Designing a minibinder for a basic patch on a GIY-YIG protein

A surface rich in lysine and arginine poses a mixed chemical problem. Each of these side chains ends in a positive charge that is comfortable in water, yet carries it on a long, flexible, partly greasy stalk. A binder covering such a surface has to repay the cost of displacing that water and holding those side chains still. The site here, a helix and its flanking loops on a GIY-YIG domain-containing protein from Pseudomonadota, is of this kind.

Target sequence: MNFTKKYKGDLYEFFLDLKRWRKFKTRHNLKWQKLRFGDASHASVPKERGIYAFTVELAPSKLPMHGYILYMGITGDTSSANLYKRYAQYLRQMKNKVGRPRVSMFLENWSDDLFFNFVPLPNPKVDLRKLEDAFLDAVIPPINIKDFSAEITAVRRAAF

Starting minibinder, 84 residues: SEELSDKVNDLSWKVVYTLMKINKEIEEKNVSEEIKEEFEELFEEYMAIEDEFFDAKYKELPAIYKKLQKLYKKAKKLLKKINQ

Modelled complex:
């Protein structure tokens, strides 16, 4: 085990752009629901389209309560998935440490303090892609940035 | 359909639990390098199928389900081979 790589893997950079954060607007009433991520919460996740975000919330017993938005996504836009099945896919990724590498490692590293936040948006007229873009622009979650970097790398390789 | 999407999800659970059991057996026993390589190939195949499923459209589900069925069969066969 490489201790230097382990310590680097536990450090994350979060970007806060107050201007972008304060400009986040949506006409939709986003009533966020929150569950501790794990097997026990899965039954409480609705089988609906929507938007979701993983957050870490640090225990307040010794430090002031605080939290971070790590990763977000949408489900049920043009695909056969929904919040329930997407939750199941992340559970399987966490259990077998496979799937998207950055997501799997992050889920494992934060599992004790990890929360799944979601908004069911069953109305198909709600443009989930537009909502996702607005969220990403405002928050710039660190895991999504890393995923985009991997996606950009794949595009570069296809050019060769 | 929604029913097929549910079936794919259910089958994915069966496959991943079978692969986890194989991995545990490999860690607990001195298995051949051939068995370890076969496991790694099945695991890579599972990862690829799950990536396909992640944003799959309804029309893609029959092919994904069929791939998972074949993989599940291979995984059960490997587990049986290890326990002989």
């Amino acid at each position: 085990m490489n201790f230097t790589k382990k310590y680097k893997g536990d450090l994350y950079e979060f970007f806060l752009d107050l201007k972008r954060w304060r400009k986040f607007k949506t006409r939709h009433n986003l009533k966020w629901q929150k569950l501790r991520f794990g097997d026990a919460s899965h039954a409480s996740v609705p089988k609906e389209r929507g938007i979701y975000a993983f957050t870490v919330e640090l225990a307040p017993s010794k430090l002031p309560m605080h939290g971070y938005i790590l990763y977000m996504g949408i489900t049920g836009d043009t695909s056969s998935a929904n919040l329930y099945k997407r939750y199941a896919q992340y559970l399987r990724q966490m259990k077998n440490k496979v799937g998207r590498p950055r997501v799997s490692m992050f889920l494992e590293n934060w599992s004790d303090d990890l929360f799944f936040n979601f908004v069911p948006l069953p109305n198909p007229k709600v443009d989930l892609r537009k909502l996702e873009d607005a969220f990403l622009d405002a928050v710039i979650p660190p895991i999504n940035i890393k995923d985009f970097s991997a996606e950009i790398t794949a595009v570069r390789r296809a050019a060769f | 359909s929604e029913e097929l999407s549910d079936k794919v999800n259910d089958l994915s659970w069966k496959v991943v639990y079978t692969l986890m059991k194989i991995n545990k057996e490999i860690e607990e026993k001195n298995v051949s390098e051939e068995i370890k390589e076969e496991f790694e190939e099945l695991f890579e195949e599972y990862m690829a199928i799950e990536d396909e499923f992640f944003d799959a459209k309804y029309k893609e589900l029959p092919a994904i389900y069929k791939k998972l069925q074949k993989l599940y069969k291979k995984a059960k066969k490997l587990l049986k081979k290890i326990n002989q």

Structures and outcomes alike are computed, so a prediction rather than an experiment decides each round.

At the start, the binder's first helix lies along target residues Lys85 to Asn96. Its second helix reaches the target's Arg86, Gln89, Tyr90, Arg92, Asn96 and Val98, while the following loop and third helix meet target Ser80. Each round applies a pair of script-chosen edits to the best design so far.

Round 1 makes N9P and W13D in the first helix, and predicted affinity falls sharply. Binder Asn9 had rested against target Lys85 and hydrogen bonded to target Arg92, while Trp13 covered the target's Ala88, Leu91, Arg92 and Lys95. The variant cannot be placed reliably. Proline probably disturbs the helix, and aspartate cannot replace a broad aromatic face, so either edit could be responsible.

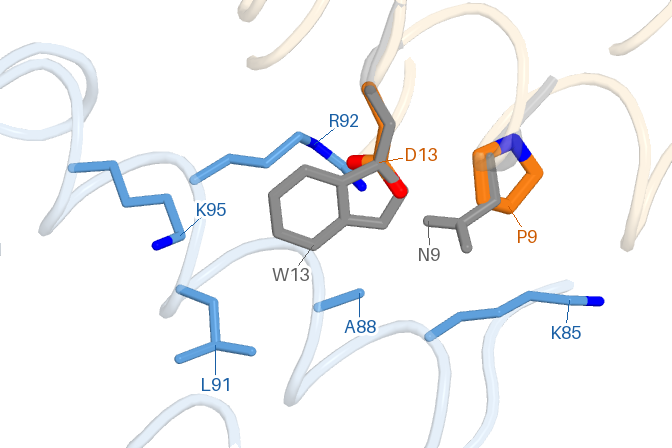
W13D and N9P laid onto the earlier pose near target Lys85, Ala88, Leu91, Arg92 and Lys95, with old side chains gray, new ones orange and target residues blue. In every panel, a dashed line is a polar contact in that particular model; only those that persist from model to model count as bonds in the text.

Round 2 tries S5Q and Y46W, which rank far lower. Ser5, in the binder's first helix, had hydrogen bonded to target Lys85, whereas Tyr46, in the second, only grazed target Arg92 and Asn96. Both replacements are larger, so crowding is plausible, but there is no dependable model of the complex to confirm it.

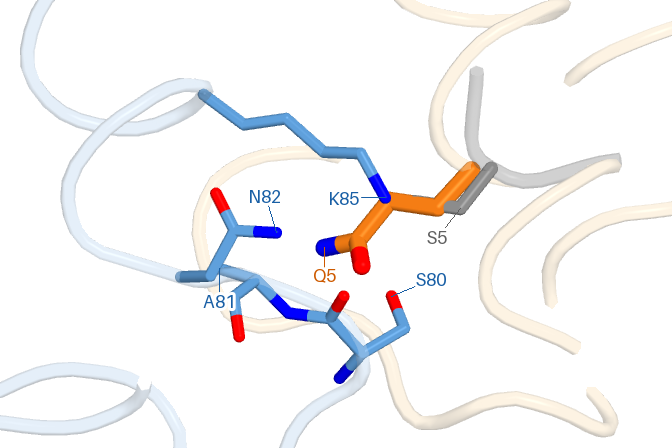
S5Q laid onto the earlier pose beside target Ser80, Ala81, Asn82 and Lys85.

In round 3, W13S and F53M are predicted to impair binding severely. The binder gives up both the tryptophan over target Ala88 and Leu91 and a second-helix ring against target Gln89, and no clear binding mode emerges. Lost nonpolar packing is a likely cause.

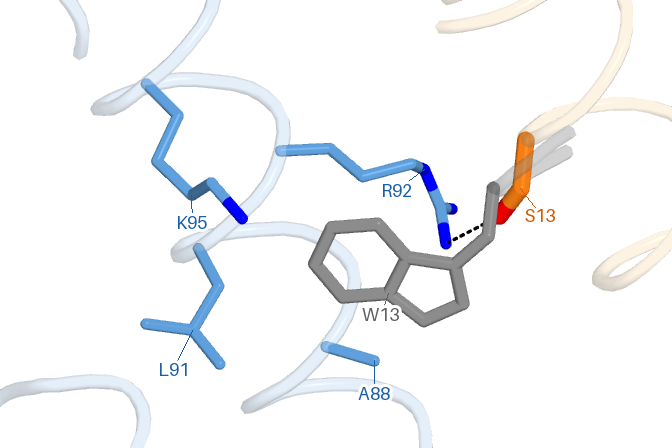
W13S with target Ala88, Leu91, Arg92 and Lys95.

Round 4 brings N9D and M47D, and predicted affinity rises. Binder Asp9 makes a salt bridge to target Arg92 where asparagine had offered a hydrogen bond. In the second helix, position 47 trades packing against target Val98 for a salt bridge to target Arg100. The new charge pairs seem to outweigh the lost packing, including that of binder Ser5 against target Lys85, though their separate contributions are unknown. Both edits are carried forward.

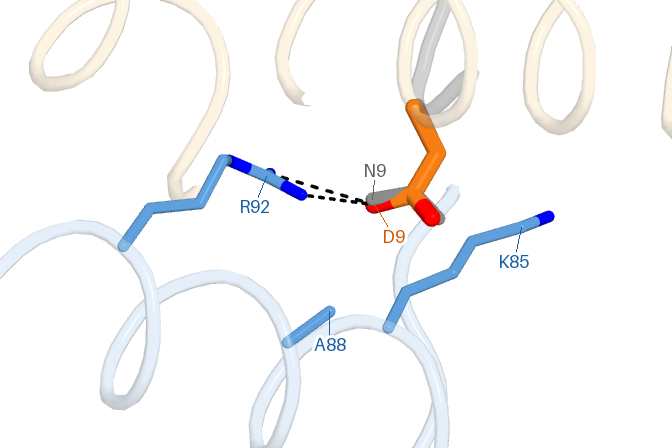
N9D with target Lys85, Ala88 and Arg92.

With S5W and M20W in round 5, the design ranks much lower. Binder Trp5 replaces the hydrogen bond to target Lys85 with packing against the target's Ala81, Lys85 and Gln89. Further along the first helix, position 20 leaves target Lys95 for target Phe3, Val98 and Gly99. The binder shifts, and its Ser12, Trp13 and Phe43 lose touch with target Arg92, Ala88 and Asn96, respectively. The big rings apparently find new contacts at the expense of the existing fit.

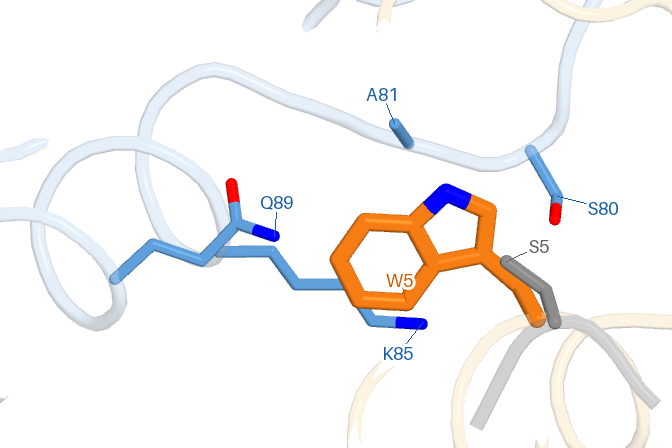
S5W near target Ser80, Ala81, Lys85 and Gln89, with the old binder laid onto the new pose.

Round 6 places F43L and F53Q in the second helix, and the pair is predicted to improve binding. Binder Leu43 keeps the contact with target Val98 but lets go of target Asn96. Gln53 only brushes target Gln89 and Arg92, where phenylalanine had leaned on the former. Meanwhile, binder Glu50 exchanges its salt bridge to target Arg92 for a hydrogen bond to target Gln93, and binder Asp47 settles against target Arg102. The smaller side chains may let this helix sit more comfortably. Both edits stay.

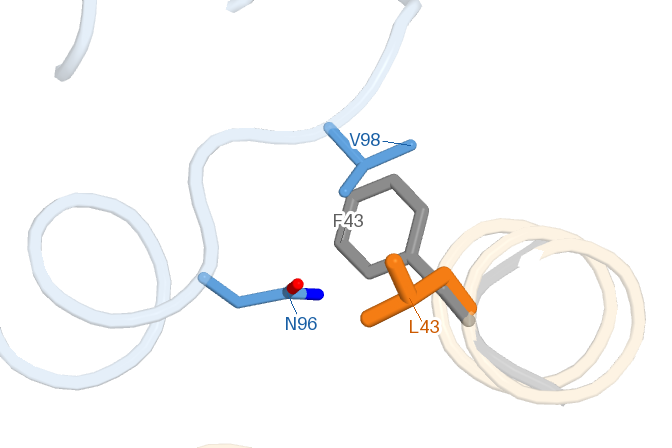
F43L with target Asn96 and Val98.

Round 7 tests S5Y and L61Q, and predicted affinity drops steeply. Binder Ser5 had hydrogen bonded to target Lys85 and the backbone of target Ser80, a residue also touched by Leu61 of the binder's third helix. The variant has no trustworthy pose. A larger residue at position 5 again accompanies a loss, which suggests limited room, although it has a partner edit each time.

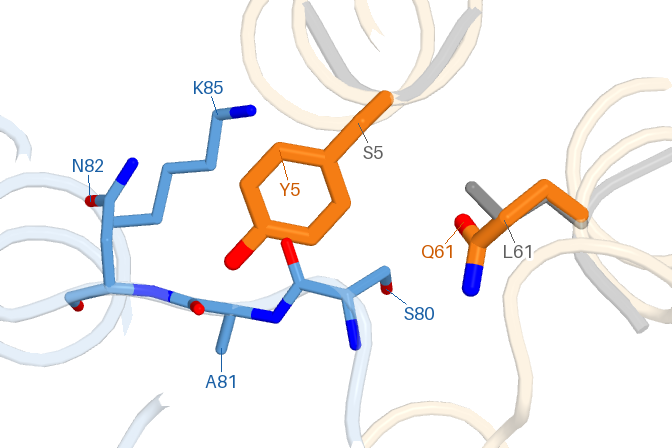
S5Y and L61Q laid onto the earlier pose near target Ser80, Ala81, Asn82 and Lys85.

D9A and W13N, the edits of round 8, rank far below the best design so far. They remove the acid paired with target Arg92 and the ring lying against that same arginine and its neighbors. The prediction no longer settles on a placement, plausibly because the first helix loses charge pairing and packing together.

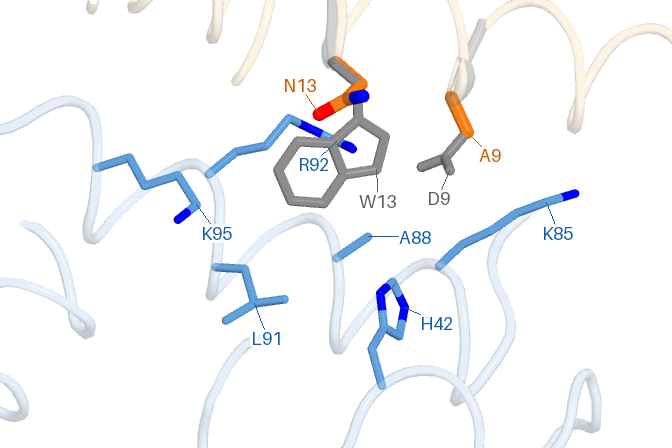
W13N and D9A laid onto the earlier pose near target Lys85, Ala88, Leu91, Arg92 and Lys95.

Round 9 introduces E2K and D6K, with a large fall in predicted affinity. Both acids, near the start of the binder's first helix, had formed salt bridges with target Lys85. Lysines there would be expected to repel it, which may be why no convincing complex forms.

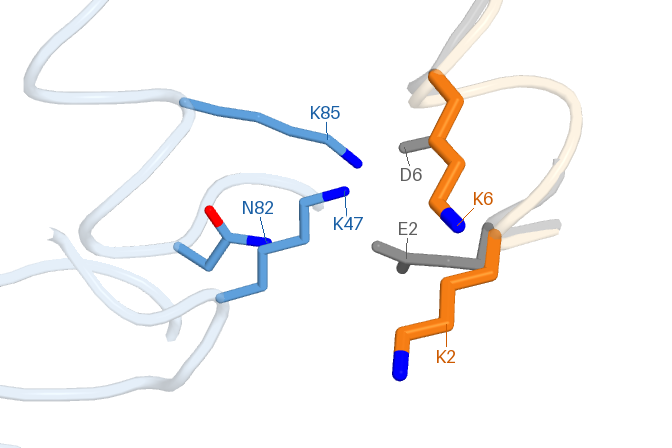
E2K and D6K laid onto the earlier pose near target Lys47, Asn82 and Lys85.

Round 10 changes the third helix with Y58R and L61S, and the result ranks far lower. Binder Tyr58 and Leu61 had both nestled against target Ser80, and without them the placement is uncertain. Losing that packing, adding positive charge or unsettling the binder's own fold could each contribute.

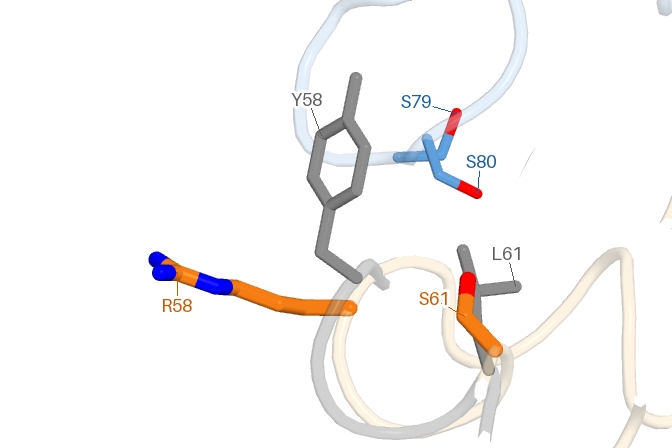
Y58R and L61S laid onto the earlier pose beside target Ser79 and Ser80.

In round 11, E2D and D55N leave predicted affinity about level. The shorter binder Asp2 scarcely reaches target Lys85, losing the salt bridge. In the binder's loop, Asn55 holds target Arg86 by a hydrogen bond instead of a charge pair, and binder Asp47 no longer rests on target Arg102. Neither of the lost salt bridges appears essential, but the edits bring no gain and are not kept.

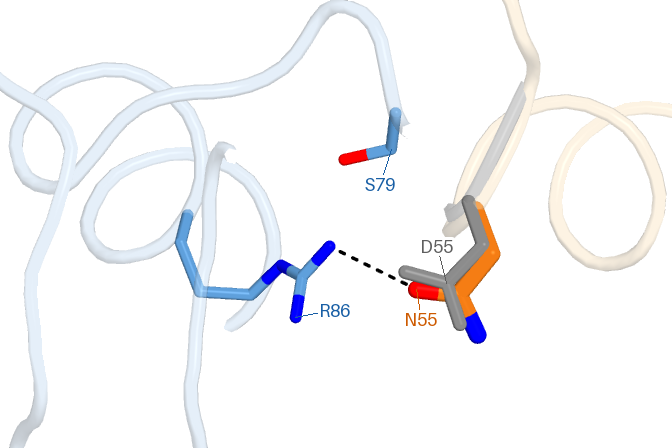
D55N with target Ser79 and Arg86.

Round 12 combines S12Q and D55K, which are predicted to impair binding. The binder adopts a different pose. Its first-helix position 12 leaves target Arg92 and just skims target Gln89, while its position 55 abandons target Arg86 for the target's Ile74, Arg129 and Glu132, pairing its charge with the last. Since a neutral residue at 55 was tolerated, repulsion from target Arg86 is a reasonable suspect, though S12Q may share the blame.

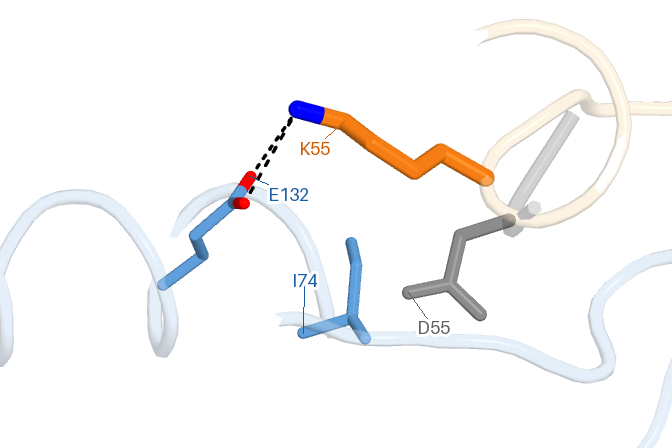
D55K near target Ile74 and Glu132, with the old binder laid onto the new pose.

After W13N and M20K in round 13, predicted affinity falls a long way. Binder Trp13 and Met20 had both lain against target Lys95. The edits remove the aromatic ring and put a like charge near that lysine, and either could explain why the binder finds no definite position.

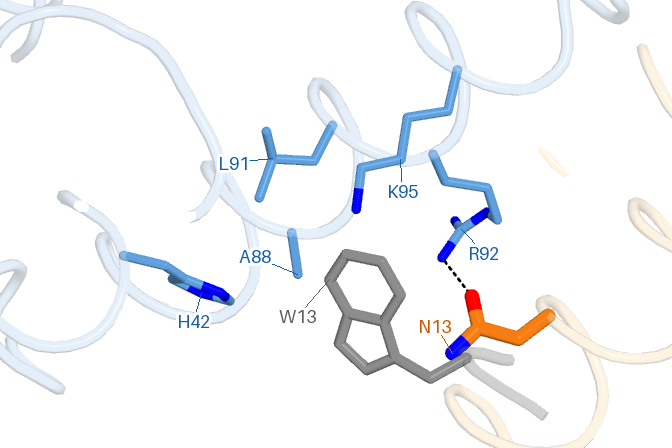
W13N with target His42, Ala88, Leu91, Arg92 and Lys95.

Round 14 makes Y17D and E33K, and the design ranks higher. In the first helix, Tyr17 had hardly met target Lys95, but Asp17 forms a salt bridge with it. Binder Met20 gains contact with target Asn96, while binder Trp13 and Asp47 lose packing against target Lys95 and Arg102, respectively. Position 33, in the second helix, has no lasting target contact before or after. The new salt bridge is therefore the likelier explanation, although it is not tested alone. Both edits are carried forward.

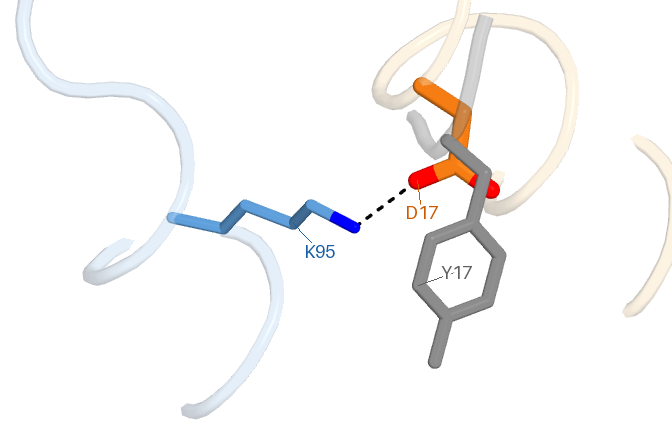
Y17D with target Lys95.

Round 15 tries V16E and D51K, which are predicted to weaken binding greatly. Val16 in the binder's first helix had packed against target Arg92 and Lys95, and Asp51 in the second had paired with target Arg102. No reliable pose remains. Reversing the charge at 51 probably creates repulsion, and glutamate may be costly to bury at 16 even with basic neighbors.

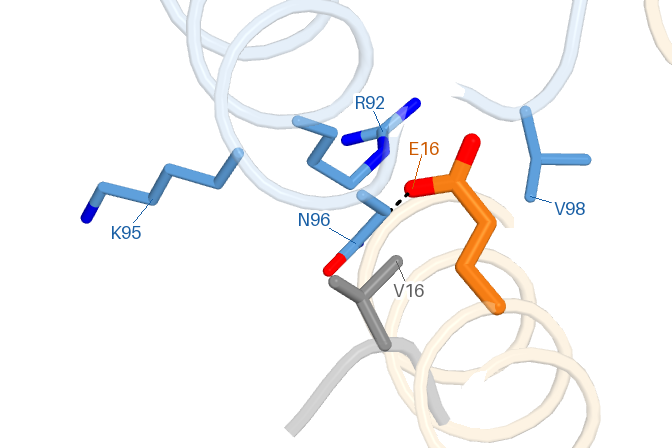
V16E with target Arg92, Lys95, Asn96 and Val98.

The best design overall is the one from round 14, carrying N9D, Y17D, E33K, F43L, M47D and F53Q. It ranks far above the start, and its interface is predicted with confidence.

Final sequence: SEELSDKVDDLSWKVVDTLMKINKEIEEKNVSKEIKEEFEELLEEYDAIEDEQFDAKYKELPAIYKKLQKLYKKAKKLLKKINQ

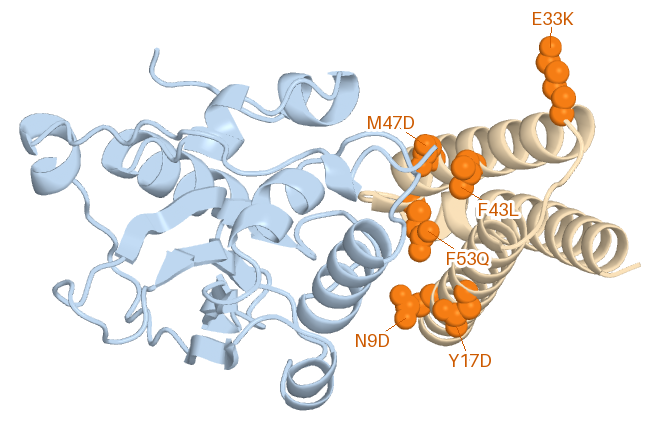
The whole final complex, with the target pale blue, the binder pale orange and side chains that differ from the start as orange spheres.

For this target, the predictions favor acidic side chains arranged around nonpolar packing. Binder Asp6, Asp9, Asp17 and Asp55 pair with target Lys85, Arg92, Lys95 and Arg86, respectively, although neutral asparagine seems acceptable at 55. Binder Asp47, Glu50 and Asp51 gather around target Arg102. For packing, the models favor a large aromatic at binder position 13 over target Ala88, Leu91 and Arg92, supported by nonpolar residues at 16 and 20. Leucine suffices at binder position 43 against target Val98. Binder Phe54, never edited, lies on target Arg86, Gln89 and Tyr90, and the binder's Tyr58, Leu61 and Ala56 backbone hold target Ser80.

Because the edits come in pairs, the warnings are patterns rather than single-residue proofs. The predictions disfavor lysines facing the target's positive charges, larger replacements for the binder's serines at 5 and 12, proline within the first helix, and polar or charged substitutes at binder packing positions 13, 16, 20, 58 and 61.